# Changing a nanobody one trial at a time against a RelE/ParE family toxin

The target, a type II toxin-antitoxin system RelE/ParE family toxin from Parabacteroides: MDEIRIKWLPKAVGHIDDHCAFLAEKNEKAAYELYITLVKSADIFYTFPQAGPVEPLLADMPECFRSLVVNGHYKLVYTVKECLIEIHAVWDCRQDTLRLKQVLER

The starting binder, a nanobody of 117 residues, numbered sequentially along the chain: QVQLQESGGGLVQPGGSLRLSCAASGFTLLFYDMRWYRQAPGEEREFVAFIRSSDGSTNYADSVKGRFTISRDNGKNTLYLQMNSLKPEDTAVYFCVATVERIFESWGQGTQVTVSS

The predicted pose of the binder on its target:
């Protein structure tokens, strides 16, 4: 009942797949390691649901998105509602922030 | 749109062979642990074969060990099950399954394998 649950939205899993598939064309082992790193990065939320600060660039959205930087330049974009954490996107920080907002509004 | 599509099932005589295929679309097979399950009428689904994403290591149910081989072709984004020395008890609907630990699970719709005289 008080247990933290993490839900990866299908689009967020798709974002990881997209990031890693490009790398896999050149180095399958590195692509797999990146995939596991990104998936495992959410495990901190079992202990610290608010590890990522509220994302100021998304502050005008009603969902109250938080973000956590992982592996140098990726962000896990997520929400916290009681014991439920939803991962909405895995975003490459080197991309345009406006594009991130468009992905989340879908 | 993550989809798994099995094919290659059919009717075969005892002692025969079939090769099942599972084509993945909407995701990259390399990143997922892949399994084959089967289900005979009126029975629970039964594990058949496993291939680990990280290193390609495999594991089989005792009932099929030595007769079945799981493999994948990452370039074709396709999982295979080679079934040799088929027996009537291998008759079932065969499903492929893709997983990432506890966060993702996707099943195909299944392909029928029938082993009878």

The structures and the changes in binding reported here are all a computational model's predictions, not observations.

Trial 1. For the Phe31Trp variant, the predicted strength of binding shrank, so the starting design remained the baseline. Position 31 lies in CDR1, the first binding loop, and the mutation exchanged one aromatic side chain for a larger one. Neither version was placed reliably against the target, so contacts cannot explain the result.

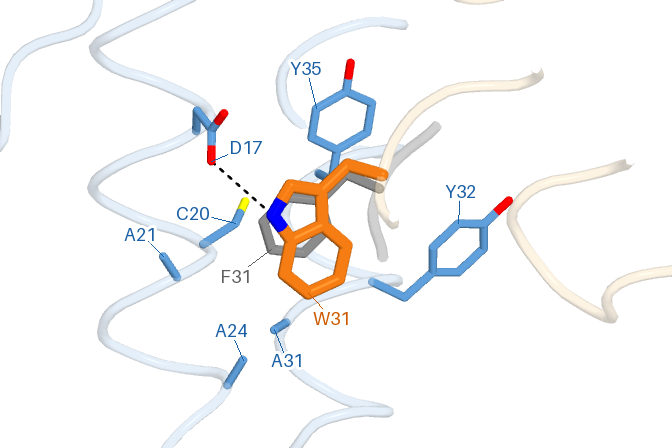
Phe31Trp near target residues Asp17, Tyr32 and Tyr35, with the old side chain in gray, the new one in orange and the target in blue. Each close-up shows one of several predicted models, with close polar atoms joined by dashes; the text goes by what most predictions agree on, which may be fewer bonds.

Trial 2. The mutations Phe31Gly and Ile103Met were tested together, and the double variant was predicted to bind less strongly than the baseline, which stayed in place. The first removed the whole side chain in CDR1; the second swapped one hydrophobic residue for another in CDR3. With no trustworthy placement before or after, the loss cannot be traced to contacts or assigned to either mutation.

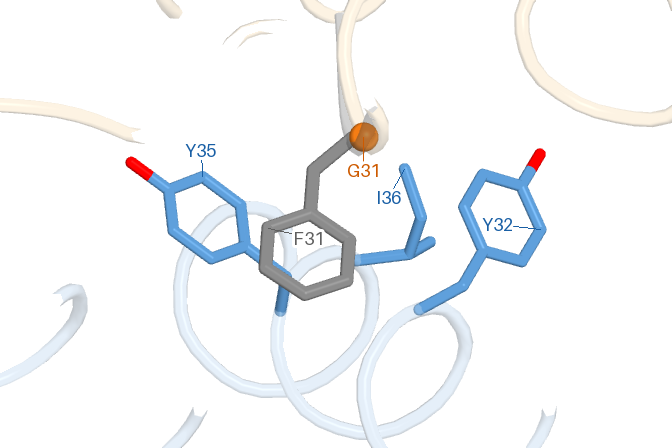
Phe31Gly near target residues Tyr32, Tyr35 and Ile36, with the old binder laid onto the new pose.

Trial 3. Per the model, Glu101Leu probably impaired recognition of the target, and the baseline did not change. This CDR3 mutation replaced a negatively charged side chain with a hydrophobic one. The modelled position of the loop was again too uncertain to show what Glu101 had been doing, so the cause stays open.

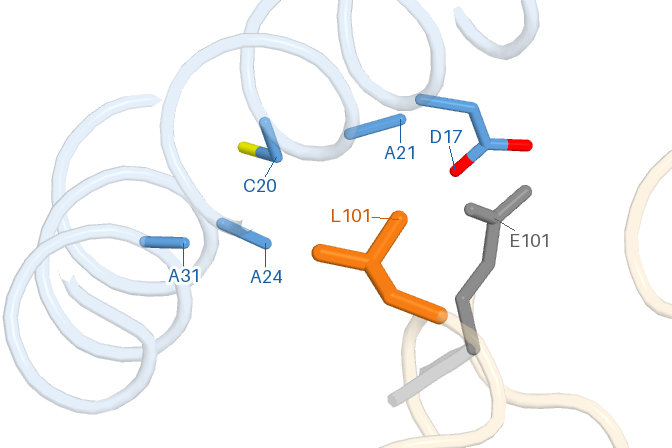
Glu101Leu near target residues Asp17, Cys20 and Ala24, with the old binder laid onto the new pose.

Trial 4. For the Ser54Pro variant, the predicted strength of binding grew, and this design became the new baseline. Position 54 is in CDR2. Serine had no dependable placement there, whereas proline was modelled resting against the target's Tyr32. A plausible reason is that proline offers a nonpolar surface to an aromatic ring, where serine is small and polar.

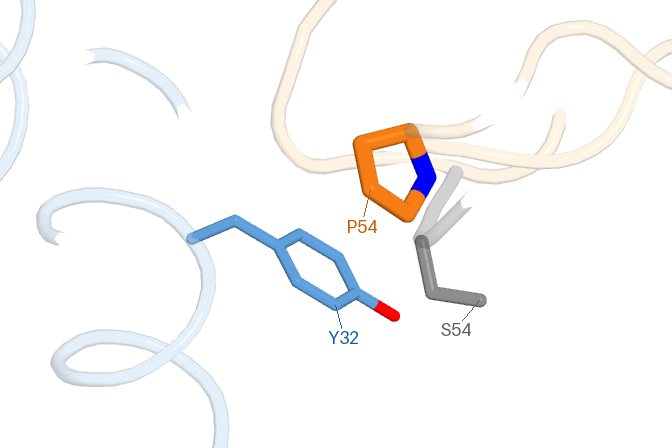
Ser54Pro beside target residue Tyr32.

Trial 5. Pro54Leu was assessed next, and the variant was predicted to bind less strongly than the baseline, which therefore kept Pro54. Leucine is also hydrophobic, yet the contact between Pro54 and the target's Tyr32 was no longer reliably modelled. Hydrophobicity alone may not be enough here; proline's rigidity could matter too, though the contacts do not prove it.

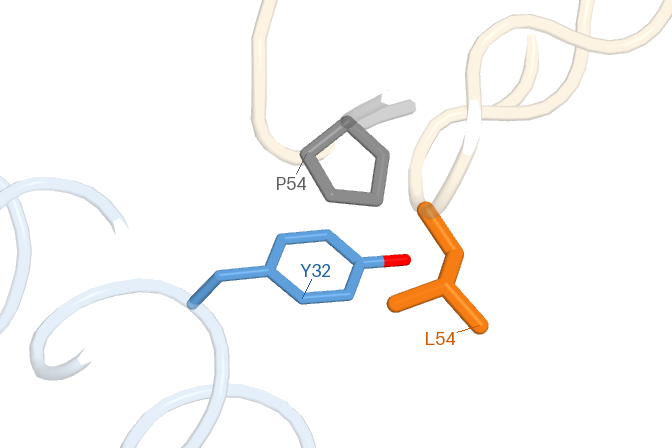
Pro54Leu beside target residue Tyr32.

Trial 6. Per the model, Leu30Phe probably left recognition of the target intact, with binding about the same, and the baseline was retained. In CDR1, Leu30 touched the target's Glu28. Phenylalanine kept that contact and reached Tyr32 as well. The added contact brought no predicted gain, and the contacts do not show what offset it.

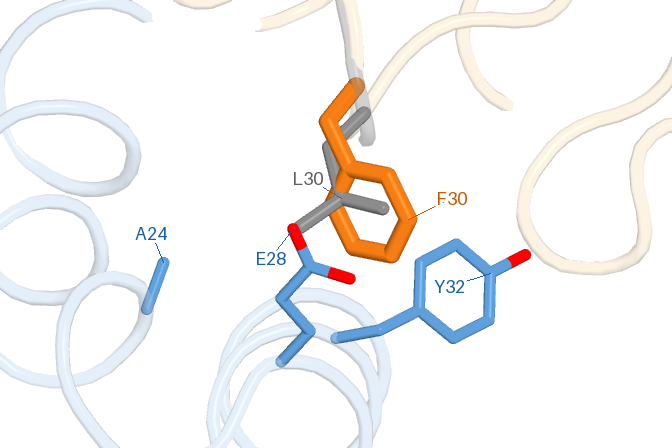
Leu30Phe near target residues Ala24, Glu28 and Tyr32.

Trial 7. For the variant combining Pro54Met and Glu101Lys, the predicted strength of binding shrank greatly, and the baseline stood. Before the change, Pro54 lay against the target's Tyr32 and Glu101 against its Val39; afterward neither contact could be placed with confidence. Val39 is followed by the positively charged Lys40, so a lysine at 101 may have been repelled. The trial does not separate the two mutations.

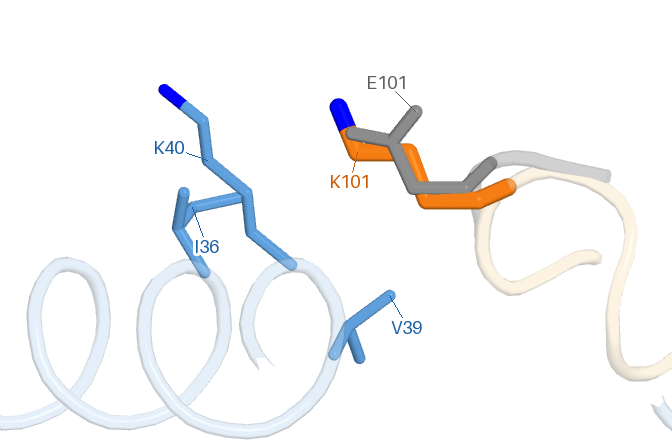
Glu101Lys near target residues Ile36, Val39 and Lys40.

Trial 8. Binding was next assessed for Phe31Leu, and the variant was predicted to bind about as strongly as the baseline, which was kept. Phe31 nestled among the target's Asp17, Cys20, Ala21, Ala31, Tyr32 and Tyr35. Leucine held all of these except Ala21, while a hydrogen bond from the backbone of the binder's Ser53 to Tyr32 disappeared. Leucine is still a sizeable hydrophobic side chain, which probably explains why so little changed.

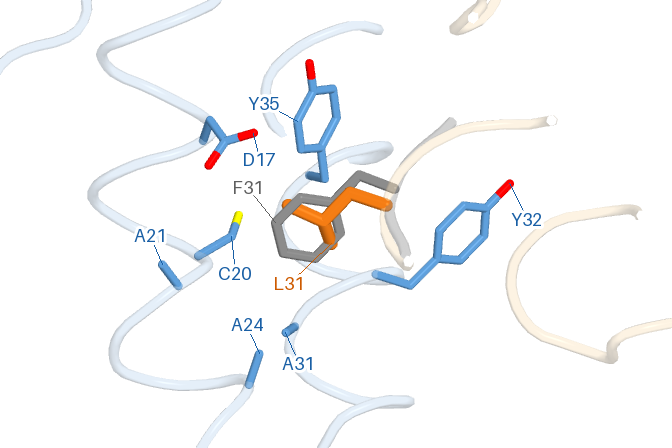
Phe31Leu among target residues Asp17, Cys20, Tyr32 and Tyr35.

Trial 9. Per the model, Ser53Arg and Phe104Trp together probably impaired recognition of the target severely, so the baseline did not move. In CDR2, Ser53 had touched the target's Tyr32 and hydrogen-bonded to it through its backbone; in CDR3, Phe104 had rested on Val13. Neither replacement was placed reliably. Both are larger than the originals and may not have fitted, but their effects cannot be told apart.

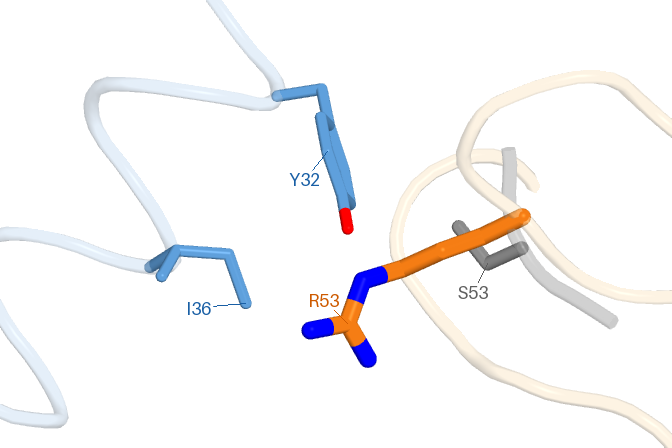
Ser53Arg near target residues Tyr32 and Ile36.

Trial 10. For the Thr28Asp variant, the predicted strength of binding shrank greatly, and Thr28 stayed in the baseline. This CDR1 threonine had formed hydrogen bonds with the target's Asp17, one of them through its backbone. With aspartate, the interaction was no longer confidently modelled. Two negative charges facing each other would be expected to repel, which is a likely reason for the loss.

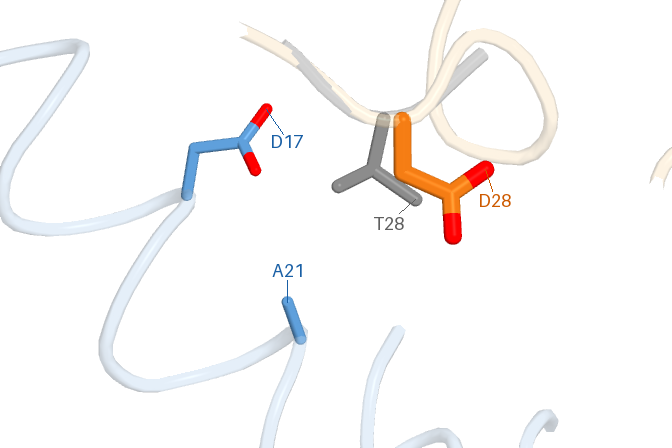
Thr28Asp near target residues Asp17 and Ala21, with the variant laid onto the earlier design's pose.

Trial 11. Thr28His was then assessed, and the variant was predicted to bind more strongly than the baseline, so it became the new one. Histidine preserved the hydrogen bonding to the target's Asp17, including the backbone bond, and also lay against Asp17 and Ala21. The binder's Ile103 gained a contact with Val13. Histidine is larger than threonine and can carry a positive charge, both of which plausibly suit a spot beside an aspartate.

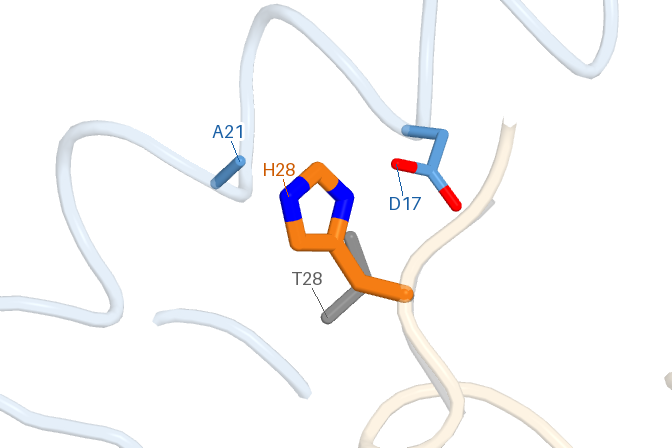
Thr28His near target residues Asp17 and Ala21.

Trial 12. Per the model, Leu30Val and Arg102Tyr together probably enhanced recognition of the target, and the pair was carried into the baseline. Val30 kept Leu30's contact with the target's Glu28. In CDR3, Arg102 had made no lasting contact, whereas Tyr102 lay against Trp8 and hydrogen-bonded to it. Elsewhere, the binder's Phe31 reached Ala24, Asn74 hydrogen-bonded to Glu28, and Glu101 met Ile36. An aromatic, polar-tipped tyrosine plausibly suits a tryptophan, but neither mutation was tested alone.

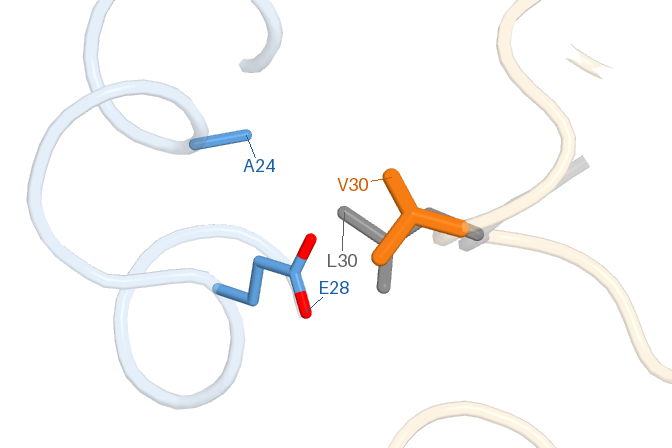
Leu30Val near target residues Ala24 and Glu28.

Trial 13. For the variant carrying His28Thr and Tyr32Thr, the predicted strength of binding shrank greatly, and the baseline was unchanged. His28 had bonded to and lain against the target's Asp17, also touching Ala21. The binder's Tyr32, in CDR1, had hydrogen-bonded to Asp17 and Tyr35 and lain against the latter. Neither threonine was placed reliably. Losing tyrosine's large aromatic ring may have contributed, but the trial cannot divide the blame.

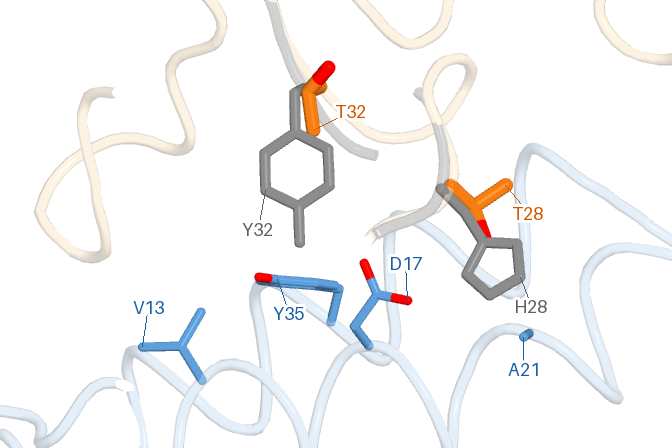
His28Thr and Tyr32Thr near target residues Val13, Asp17, Ala21 and Tyr35, with the variant laid onto the earlier design's pose.

Trial 14. Binding was assessed for Ser53Gly, and the variant was predicted to bind far less strongly than the baseline, which kept Ser53. Glycine has no side chain to replace serine's contact with the target's Tyr32. In CDR1, Val30 also lost Glu28, and Phe31 lost Asp17 and Ala24. Glycine's added flexibility may have unsettled the surface around it.

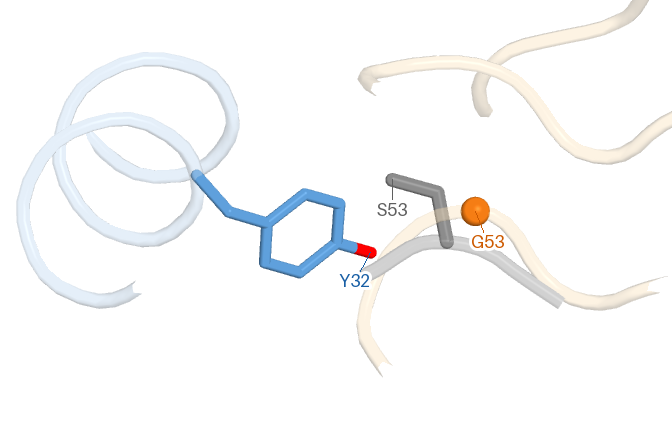
Ser53Gly beside target residue Tyr32.

Trial 15. Per the model, Phe31Ala probably impaired recognition of the target severely, and the baseline held. Phe31 had by then been touching the target's Asp17, Cys20, Ala21, Ala24, Ala31, Tyr32 and Tyr35. Alanine could not be placed confidently among them. It is probably too small to fill the space that phenylalanine occupied.

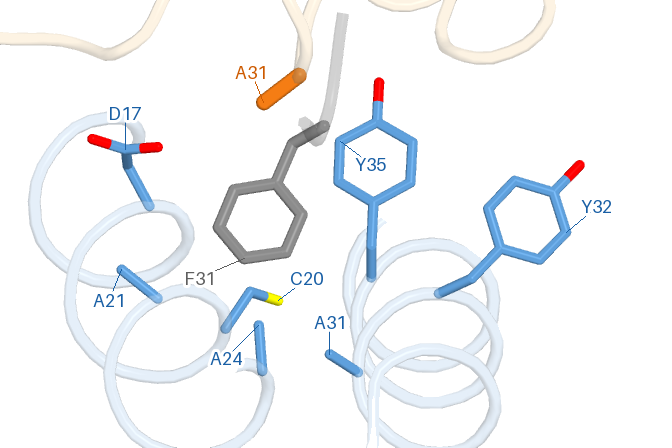
Phe31Ala among target residues Asp17, Cys20, Ala24, Tyr32 and Tyr35.

Trial 16. For the variant combining Tyr32Ser and Ile103Lys, the predicted strength of binding shrank greatly, leaving the baseline as it was. Tyr32 had supplied hydrogen bonds to the target's Asp17 and Tyr35, and Ile103 had sat against Trp8, Val13 and Val39. Neither new residue was reliably placed. A charged lysine is likely a poor match for that hydrophobic patch, though the two mutations' shares are unknown.

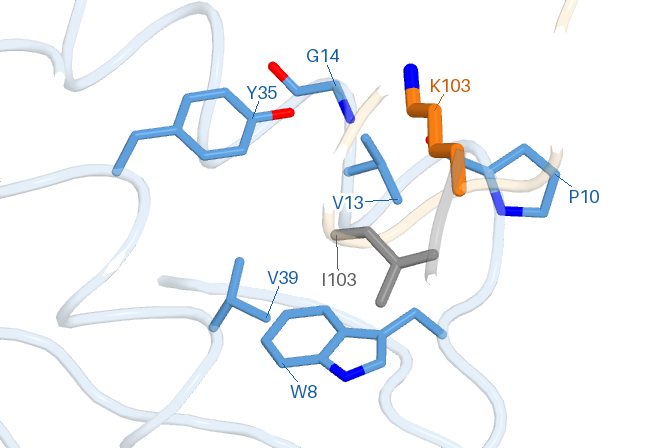
Ile103Lys near target residues Trp8, Val13 and Val39, with the variant laid onto the earlier design's pose.

Trial 17. Pro54Trp was assessed, and the variant was predicted to bind far less strongly than the baseline, which retained proline. Tryptophan actually touched more of the target: Ala31 and Tyr35 as well as Tyr32. New contacts also appeared from Phe31, Val100 and Tyr102. However, Val30 lost Glu28, and Phe31 lost Ala24 and Ala31. The bulky ring may have displaced the neighboring CDR1 loop, costing more than it added.

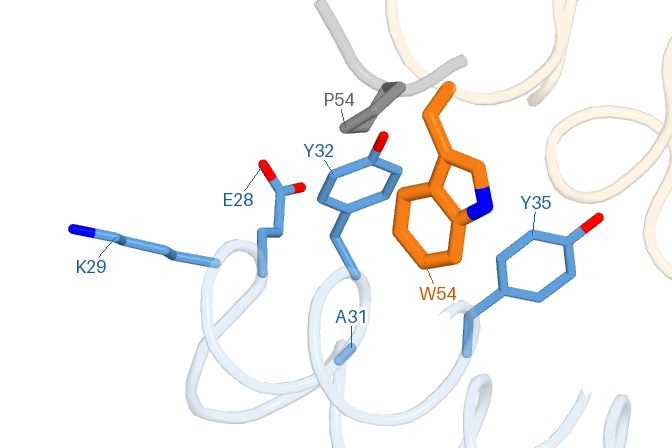
Pro54Trp near target residues Glu28, Ala31, Tyr32 and Tyr35.

Trial 18. Per the model, Tyr32Phe probably impaired recognition of the target severely, and Tyr32 remained in the baseline. The mutation removed only a hydroxyl group, yet the hydrogen bonds to the target's Asp17 and Tyr35 vanished, leaving marginal contact with both. Further away, the binder lost Asn74's bond to Glu28, Glu101's salt bridge with Lys40 and Tyr102's bond to Trp8. The missing polar group is the probable origin of the loss.

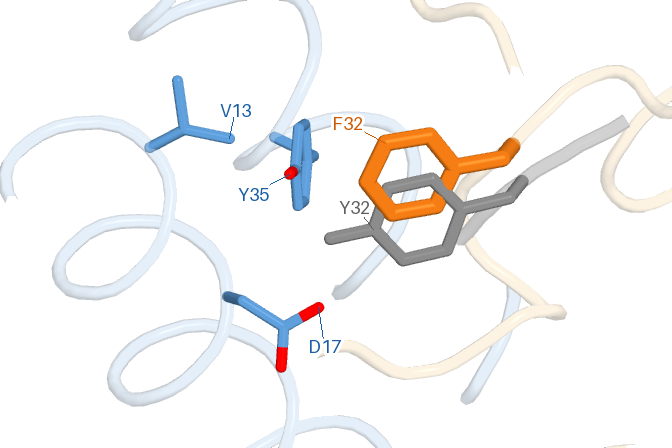
Tyr32Phe near target residues Val13, Asp17 and Tyr35.

Trial 19. For the Phe31Trp variant, tested now in the improved baseline, the predicted strength of binding shrank greatly, and Phe31 was kept. Tryptophan still touched the target's Asp17, Cys20, Ala31, Tyr32 and Tyr35, and its backbone gained a hydrogen bond to Tyr35. It missed Ala21 and Ala24, however, while the binder's Tyr32 lost its bond and contact with Tyr35, and Val30 lost Glu28. The larger ring probably crowded its neighbors.

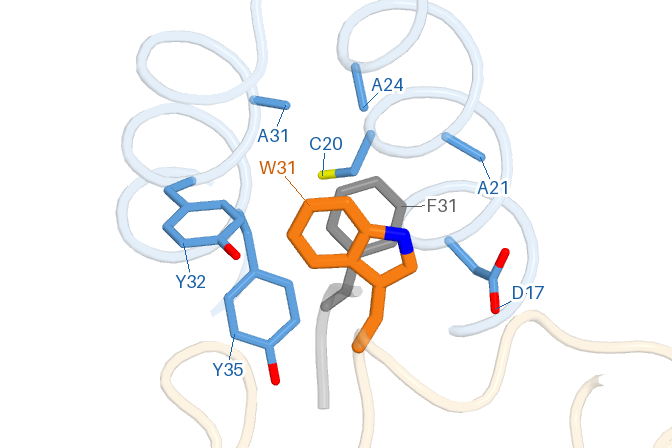
Phe31Trp among target residues Asp17, Cys20, Ala21, Ala24 and Tyr35.

The best design overall was the baseline standing after trial 12, with Thr28His, Leu30Val, Ser54Pro and Arg102Tyr; it was predicted to bind far more strongly than the start, through an interface modelled with moderate confidence: QVQLQESGGGLVQPGGSLRLSCAASGFHLVFYDMRWYRQAPGEEREFVAFIRSPDGSTNYADSVKGRFTISRDNGKNTLYLQMNSLKPEDTAVYFCVATVEYIFESWGQGTQVTVSS

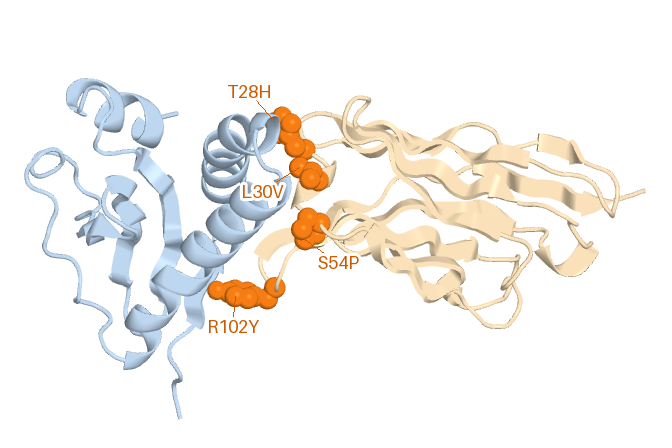
The whole final complex, with the target in pale blue, the binder in pale orange and the side chains that differ from the start as orange spheres.

What this target wants from a binder, as far as the predictions show, is a closely fitted CDR1 supported by CDR2 and CDR3. Position 31 favors a sizeable hydrophobic side chain: phenylalanine served well and leucine about equally in an earlier baseline, while alanine was too little and tryptophan was disfavored twice. Position 32 favors tyrosine, whose hydroxyl appears to matter beside the target's Asp17 and Tyr35. Position 28 favors histidine over threonine, and aspartate should be avoided there. Position 30 tolerates different hydrophobic residues near Glu28.

In CDR2, the predictions favor serine at 53 and a compact, rigid proline at 54, against the target's Tyr32; glycine at 53, and leucine or tryptophan at 54, were worse. In CDR3, Glu101 appears useful near Lys40, and leucine there was unfavorable in the starting design. Tyr102 beside Trp8, and hydrophobic residues at 103 and 104 near Val13, look suitable, but those positions were changed only in combination, so this advice is tentative.

The predictions advise against negative charge near Asp17, and probably against positive charge in the hydrophobic patch around Trp8, Val13 and Val39. They also caution against judging a mutation by the contacts it adds: a larger side chain can gain some and still weaken predicted binding if its neighbors lose theirs.